# Fitting a nanobody to a mixed surface on a DUF4279 protein

Oily side chains gain from being covered, while polar ones pay a price for losing their water unless a partner replaces it. The site in this study, on a bacterial DUF4279 domain-containing protein, mixed both kinds. Leucines lay beside an asparagine and acidic residues on a helix, flanked by a strand on one side and by loops bearing histidine, proline and tyrosine on the other. A nanobody had to accommodate them all.

The target sequence, possibly a single domain of the protein: MDISGSFIFSIKDKRLNFKNIEDNLHIEPTKLIKKGQMVGKLKNFEAPFDIWSFEISITDYKNFFNDLLNLLELLNPYSQYIKEISLNYENVTIDCYLRTKYGQIGFQMDNKIINKLANLGLSLNYHILSYGEAAD

The starting nanobody: QVQLVESGGGLVQPGGSLRLSCAASGSISSLQPIGWYRQAPGEQRESVASMFKDGFIYYADSVKGRFTISRDNAKNTVALQMNSLKPEDTAVYYCHALDISRRRLSSYWGQGTQVTVSS

Co-folded model of the target and the binder:
């Protein structure tokens, strides 16, 4: 089954303390965006928030569970810090972007993943783009 | 691509000490973090200690002050010095590393080494 996409752990607020994040979260960000910065493929959209983010790719269905689990394991040592900033910043979440050519896909959120998200105090948001093709 | 091999487990009395070692093969320059997990019978595997590339070190609350993680980059080894051992430290200890490469996280696990703390 062909799916693709990404998991993105992100910290968003109208004003982030980027130095504090770098001092307490020892993960190199994939992207840093400042409010007002022009973004998007055509650089035609003004960023409404400061953003610190770390992105990993999803290349196929079989790796979906393990990719998410590995991301949660990377974040686990920072659980206290993540909970703290979640109280102080507008949005601290994991976003999952999925693309599929088919009208239907299925995947499981098992108890292990749910418990790890809860222990980190994180929501997981899904953004699914389906092209609606019938299975051959 | 990276192989991890643990050693140093065994049987020890409460209050004793053990030193675990993890030898890595292959490239470890992109590993972040590398460290130790443990799993007691009937329990889920839990993080014990992790070392990040920038020198940040994580310890689980249950082992802080008793365990020390260290790294020897020349020998491609990571060690866990375990002091003041308690029966509740009894578990299989696993070396674990995450490799961040080309927007992917890859997980590598050793085979595990048994630590038993018993009178």
């Amino acid at each position: 089954m062909d799916i693709s996409g990404s998991f993105i752990f992100s910290i968003k607020d109208k004003r982030l303390n980027f130095k504090n994040i770098e001092d307490n979260l020892h993960i190199e960000p994939t992207k840093l965006i400042k409010k007002g910065q022009m973004v998007g493929k055509l650089k035609n959209f003004e960023a409404p928030f400061d953003i610190w983010s770390f992105e990993i790719s999803i290349t196929d269905y079989k790796n979906f569970f393990n990719d998410l689990l590995n991301l949660l394991e990377l974040l686990n040592p920072y659980s206290q810090y993540i909970k703290e900033i979640s109280l102080n910043y507008e949005n601290v979440t994991i976003d999952c972007y999925l693309r599929t050519k088919y009208g239907q896909i299925g995947f499981q959120m098992d108890n292990k993943i749910i418990n790890k998200l809860a222990n980190l105090g994180l929501s997981l948001n899904y953004h699914i783009l389906s092209y609606g093709e019938a299975a051959d | 691509q990276v192989q991890l091999v643990e050693s140093g487990g065994g049987l020890v009395q409460p209050g004793g000490s053990l030193r675990l070692s993890c030898a890595a093969s292959g490239s470890i320059s992109s590993l972040q973090p590398i460290g130790w997990y443990r799993q007691a019978p009937g329990e889920q595997r839990e993080s014990v200690a992790s070392m990040f590339k920038d020198g940040f070190i994580y310890y689980a609350d249950s082992v802080k002050g008793r365990f020390t993680i260290s790294r020897d980059n020349a020998k491609n080894t990571v060690a866990l010095q375990m002091n003041s051992l308690k029966p509740e430290d009894t578990a299989v200890y696993y070396c674990h590393a995450l490799d961040i490469s080309r927007r992917r996280l890859s997980s590598y696990w050793g085979q595990g080494t048994q630590v038993t703390v018993s009178s």

Every structure and binding effect here was computed, and none was measured. Residues are numbered sequentially along each chain, without an antibody numbering scheme.

In the starting model, the binder's CDR2 loop set F52, D54, F56 and Y58 against a patch formed by target H26, P77 and Y78. In CDR3, binder L98 and L105 lay on the helix around target N70 and L74, while I100 touched target F54 on the strand. A script chose the replacements and applied each set to the running best.

## The CDR2 aromatics and the edges of CDR3

Trial 1 made the replacement S106L. With the running best as the baseline, predicted affinity stayed about level. The binder's serine had only grazed target N70, and the leucine found no lasting partner. Added hydrophobic bulk presumably earned nothing because it covered nothing.

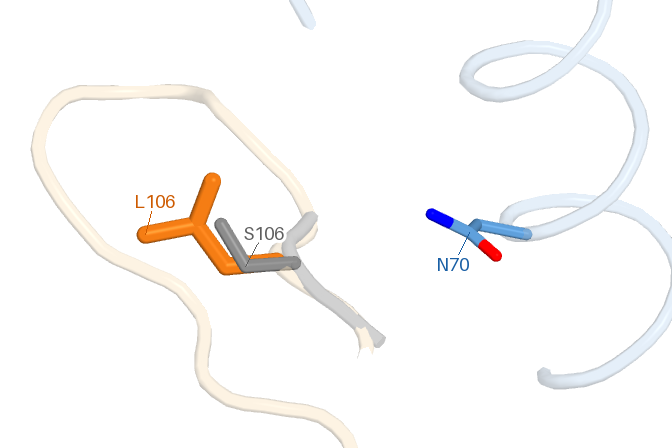
Binder S106L near target N70, with the old side chain in gray, the new one in orange and target residues in blue. In every panel, a dashed line is a polar contact in that particular model; the text follows the consensus of the predictions, so the two can differ.

Following F56P and R103L in trial 2, the binder was expected to bind far less tightly. Its F56 had rested on target H26 and Y78, and its R103 had formed a backbone-to-backbone hydrogen bond with target S57. The variant could not be placed reliably. Leucine retains the backbone groups for that bond, whereas proline removes an aromatic face and constrains a loop, which made F56P a plausible but unproven culprit.

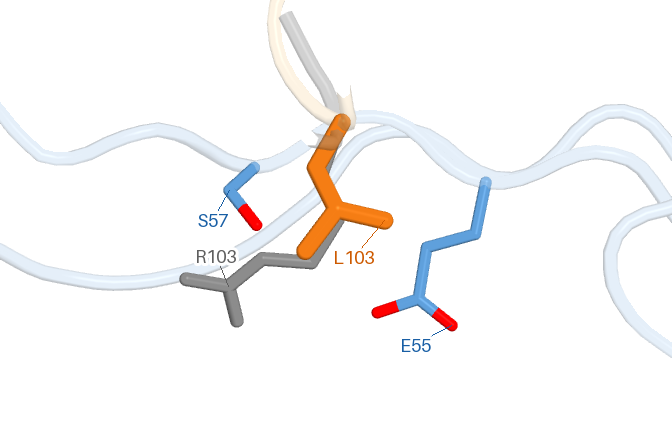
Binder R103L beside target E55 and S57.

Predicted affinity after F56Y, in trial 3, turned out essentially unchanged. Tyrosine lay against target H26 and Y78 just as phenylalanine had. The shared ring seemed to do the work, with the added hydroxyl making little difference.

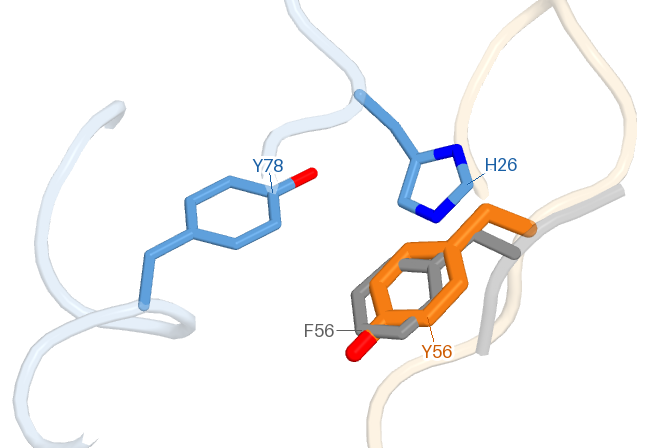
Binder F56Y with target H26 and Y78.

As far as modelled binding went, Y58H in trial 4 was neutral. The binder's histidine took over the tyrosine's contact with target P77. Flat rings often sit well against proline, and a smaller, more polar one apparently sufficed. The starting design remained the running best.

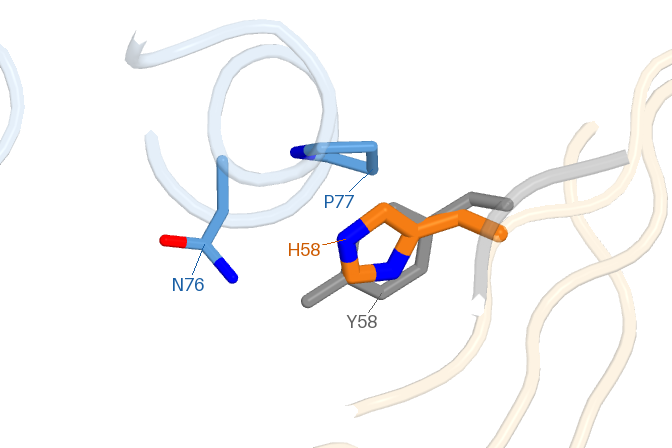
Binder Y58H beside target N76 and P77.

## The helix face and its surroundings

Trial 5 combined F52V, F56Y, L98R and L105T, and predicted binding moved sharply downward. No dependable binding arrangement emerged. Binder F52 had covered target P77 and Y78, L98 had covered target N70 and L74, and L105 had reached target I56, N70, L71 and L74. F56Y had been harmless alone, so suspicion fell on the others, which shrank two hydrophobic side chains and put a charge in place of a third.

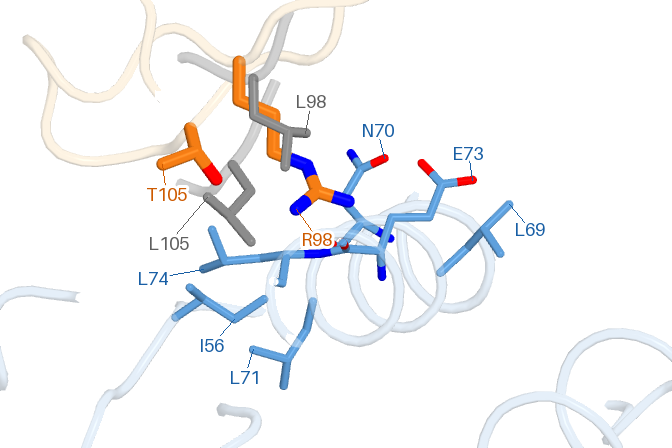
Binder L105T and L98R, laid onto the earlier design's pose, near target I56, N70, L71, E73 and L74.

With Q32V and L105I made in trial 6, the binder was predicted to bind about equally well. Valine gave up the hydrogen bond from binder Q32 to the backbone of target H26. Isoleucine kept the leucine's contacts with target I56, N70 and L71, including a backbone hydrogen bond to N70, but traded target L74 for F54. Meanwhile, binder P33 met target L74, and binder L98 left target N70. A similarly sized hydrocarbon seemed acceptable at 105, though the pair was not kept.

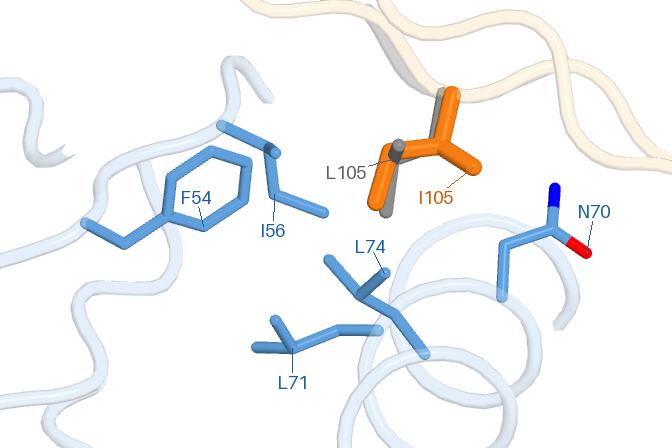
Binder L105I among target F54, I56, N70, L71 and L74.

Against the running best, I57T and R102G in trial 7 raised predicted affinity. Neither binder position held a steady target contact before or after, although binder L98 gained one with target E73. Glycine may have let CDR3 settle differently, but the contacts did not establish a cause. Both replacements were carried forward in the new running best.

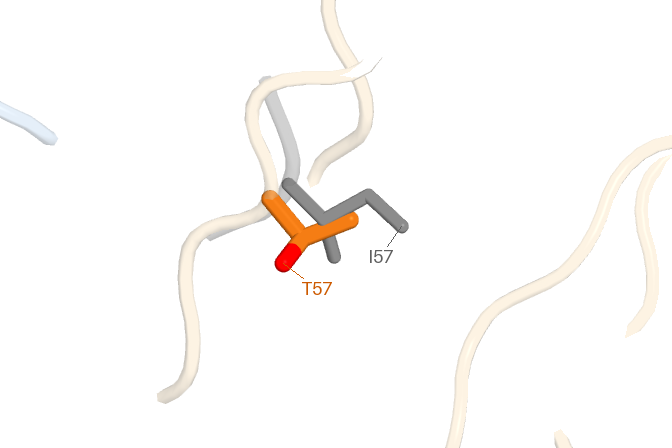
Binder I57T, with no target residue close enough to be drawn.

Following Q32R and S107Y in trial 8, the model pointed to much weaker binding. Binder Q32 had hydrogen-bonded to the backbone of target H26, and S107 had brushed target N70. The variant's position on the target was uncertain. Since trial 6 had lost the same hydrogen bond without evident harm, the added bulk or charge seemed a likelier cause.

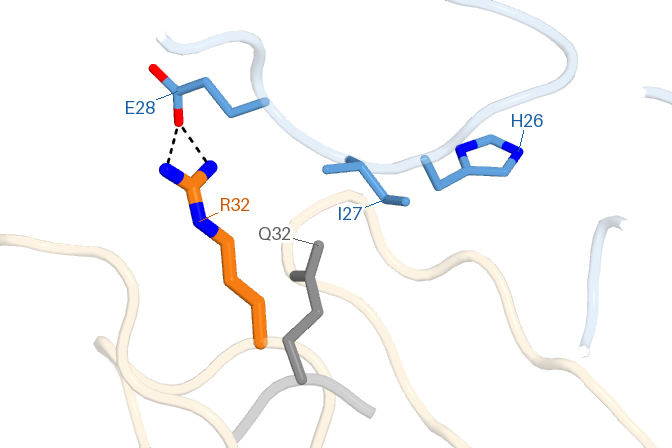
Binder Q32R near target H26, I27 and E28.

Computed affinity after trial 9, which combined Q32L, Y58V, L105Q and S106L, came out far lower. Again there was no trustworthy complex to inspect. The set removed the bond to target H26, took the ring away from target P77 and put a polar amide where leucine had nestled among target I56, L71 and L74. S106L had been neutral on the starting design, but the four effects could not be separated here.

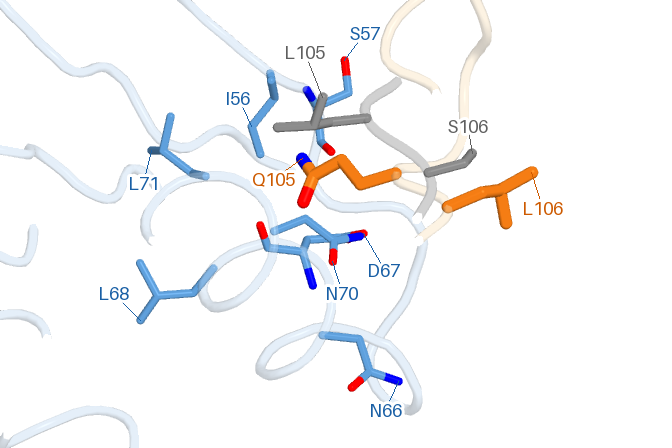
Binder L105Q and S106L, laid onto the earlier design's pose, near target I56, D67, N70 and L71.

For predicted binding, F56S with L105T in trial 10 was strongly detrimental, and the model found no convincing fit. Serine lacked the ring that had covered target H26 and Y78, while threonine offered less hydrocarbon than leucine to target I56, L71 and L74. Both patches probably suffered, in unknown proportions.

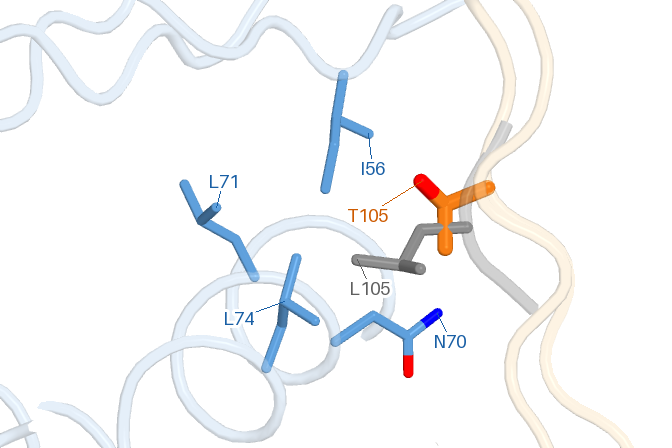
Binder L105T with target I56, N70, L71 and L74.

## CDR3 between helix and strand

Trial 11 tested L105H alone, and predicted binding fell steeply. The leucine had bridged target I56 on the strand and N70, L71 and L74 on the helix, while the histidine variant had no reliable placement. This trial isolated position 105. A rigid, polar ring probably suited that largely oily recess poorly, in keeping with the tolerance of isoleucine and the poor showing of sets containing threonine or glutamine.

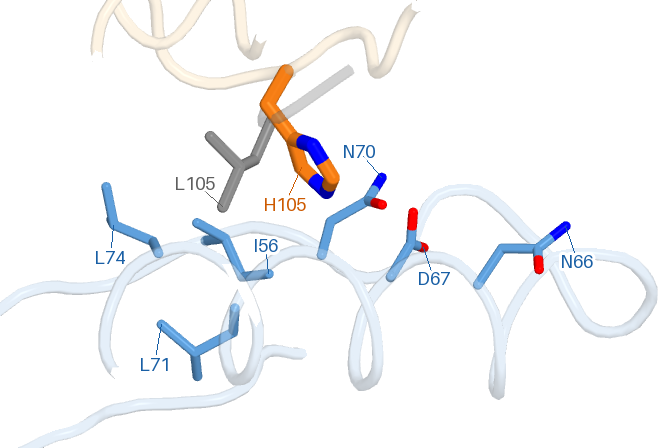
Binder L105H, laid onto the earlier design's pose, near target I56, N70, L71 and L74.

When L98E was made in trial 12, the binder was expected to bind far worse. Leucine had lain across target N70, E73 and L74, and with glutamate the docking became uncertain. A negative charge there would likely be repelled by target E73 and be a poor cover for target L74.

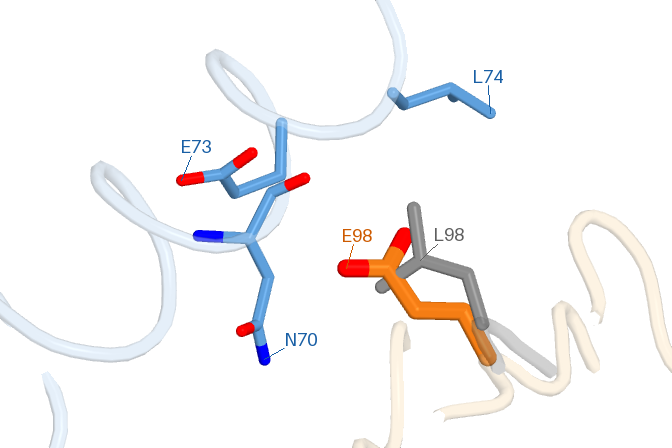
Binder L98E facing target N70, E73 and L74.

Relative to the running best, L98F, D99R, R103G and S106N in trial 13 increased predicted affinity. Phenylalanine met the same target N70, E73 and L74, perhaps covering them more fully. In the running best, binder R103 had leaned on target E55 and I56 and formed a salt bridge with E55. Glycine gave those up but preserved the backbone bond to target S57. Neither R99 nor N106 in the binder had a lasting target contact.

Elsewhere, binder P33 reached target L74, while binder Q32, F52 and L105 lost contacts with target H26, P77 and L71, respectively. No single replacement could claim the gain, and all four entered the running best.

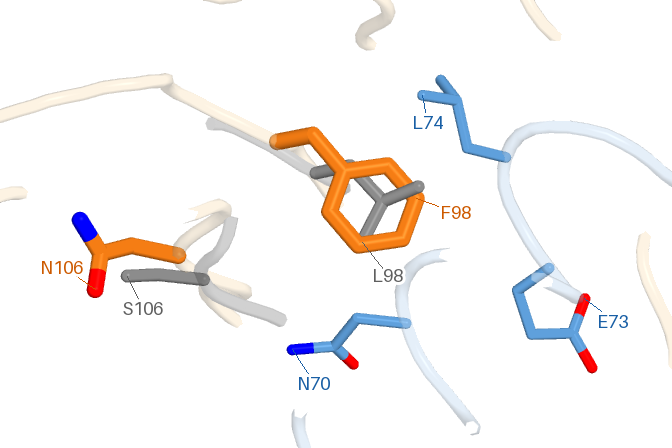
Binder L98F and S106N near target N70, E73 and L74.

Following F98R and R104K in trial 14, binding was predicted to be much weaker. Arginine exchanged the ring's packing on target N70, E73 and L74 for a salt bridge with E73. Lysine exchanged a contact with target T59 for a salt bridge with target D67, and binder F52 returned to target P77. Salt bridges near a surface compete with water, and these apparently could not repay the lost packing.

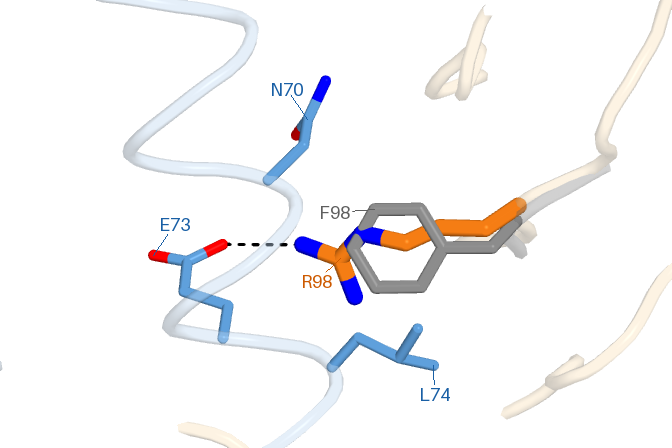
Binder F98R facing target N70, E73 and L74.

Modelled affinity after F98L and G103D, in trial 15, turned out lower. Leucine touched the same three helix residues as phenylalanine. Aspartate kept the backbone bond to target S57 and added packing and another hydrogen bond there. Binder Q32 and F52 regained target H26 and P77, while binder P33 lost target L74. The extra contacts did not explain the decline, which might have reflected thinner coverage at 98, an acid near target E55, or both.

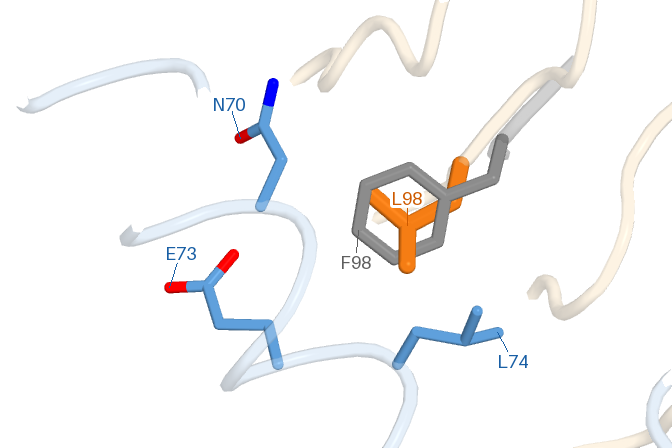
Binder F98L against target N70, E73 and L74.

## CDR2 and CDR1 beside the target's proline and leucine

As far as predicted binding went, Y58G in trial 16 was detrimental. Glycine left nothing to rest on target P77, and nearby binder F56 lost its contact with target Y78. Given that histidine had served earlier, a ring at 58 seemed useful both for covering the proline and for supporting its neighbor.

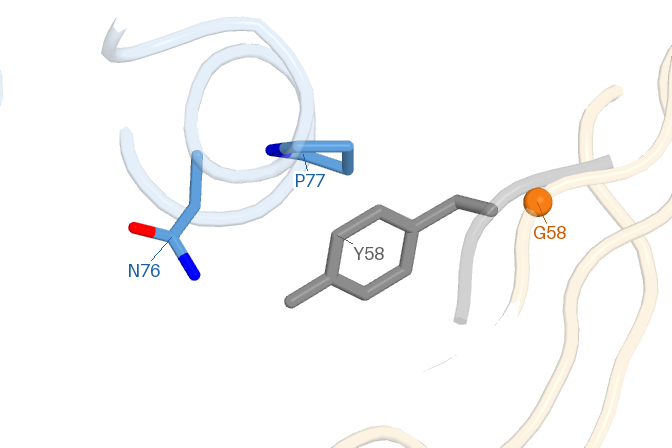
Binder Y58G beside target N76 and P77.

Trial 17 made P33S, and predicted binding moved upward. The binder's proline had pressed on target L74, which serine hardly reached. However, binder F52 now contacted both target L74 and P77. Removing the rigid proline may have let that aromatic ring settle more fully against the target. The replacement was kept.

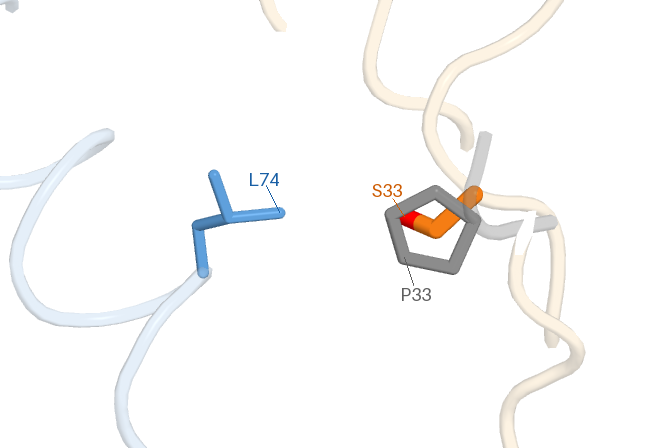
Binder P33S near target L74.

## The interface as a whole

The best design overall carried P33S, I57T, L98F, D99R, R102G, R103G and S106N. Its predicted binding was far better than that of the start, and its interface was modelled with confidence.

The final nanobody: QVQLVESGGGLVQPGGSLRLSCAASGSISSLQSIGWYRQAPGEQRESVASMFKDGFTYYADSVKGRFTISRDNAKNTVALQMNSLKPEDTAVYYCHAFRISGGRLNSYWGQGTQVTVSS

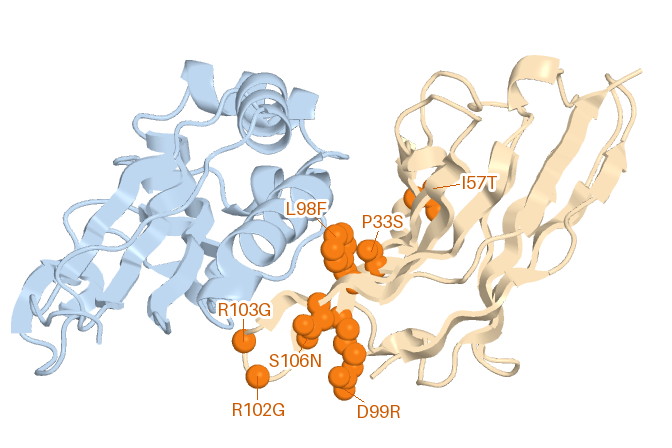
The final complex, with the target in pale blue, the binder in pale orange and side chains that differ from the start as orange spheres.

The predictions favored hydrophobic cover on the helix and the recess beside it. Binder position 105 suited leucine, with isoleucine tolerated in one pairing, to reach target I56 and the helix. Position 98 suited leucine or phenylalanine over target N70, E73 and L74, with phenylalanine in the best design. On the neighboring loops, the predictions favored rings: phenylalanine or tyrosine at binder 56 for target H26 and Y78, and tyrosine or histidine at 58 for target P77. Binder F52 spanned both patches, with serine preferred to proline at nearby 33.

Hydrogen bonds framed this core, linking binder D54 to target H26, framework Y37 to target E73, and the backbones of binder 103 and 105 to target S57 and N70. Position 103 could make its bond with no side chain at all.

The predictions argued against a charge at binder 98, a polar side chain at 105, and stripping the CDR2 rings, although several of those changes were seen only in combination. Above all, they favored keeping the target's oily surface covered over trading that cover for salt bridges.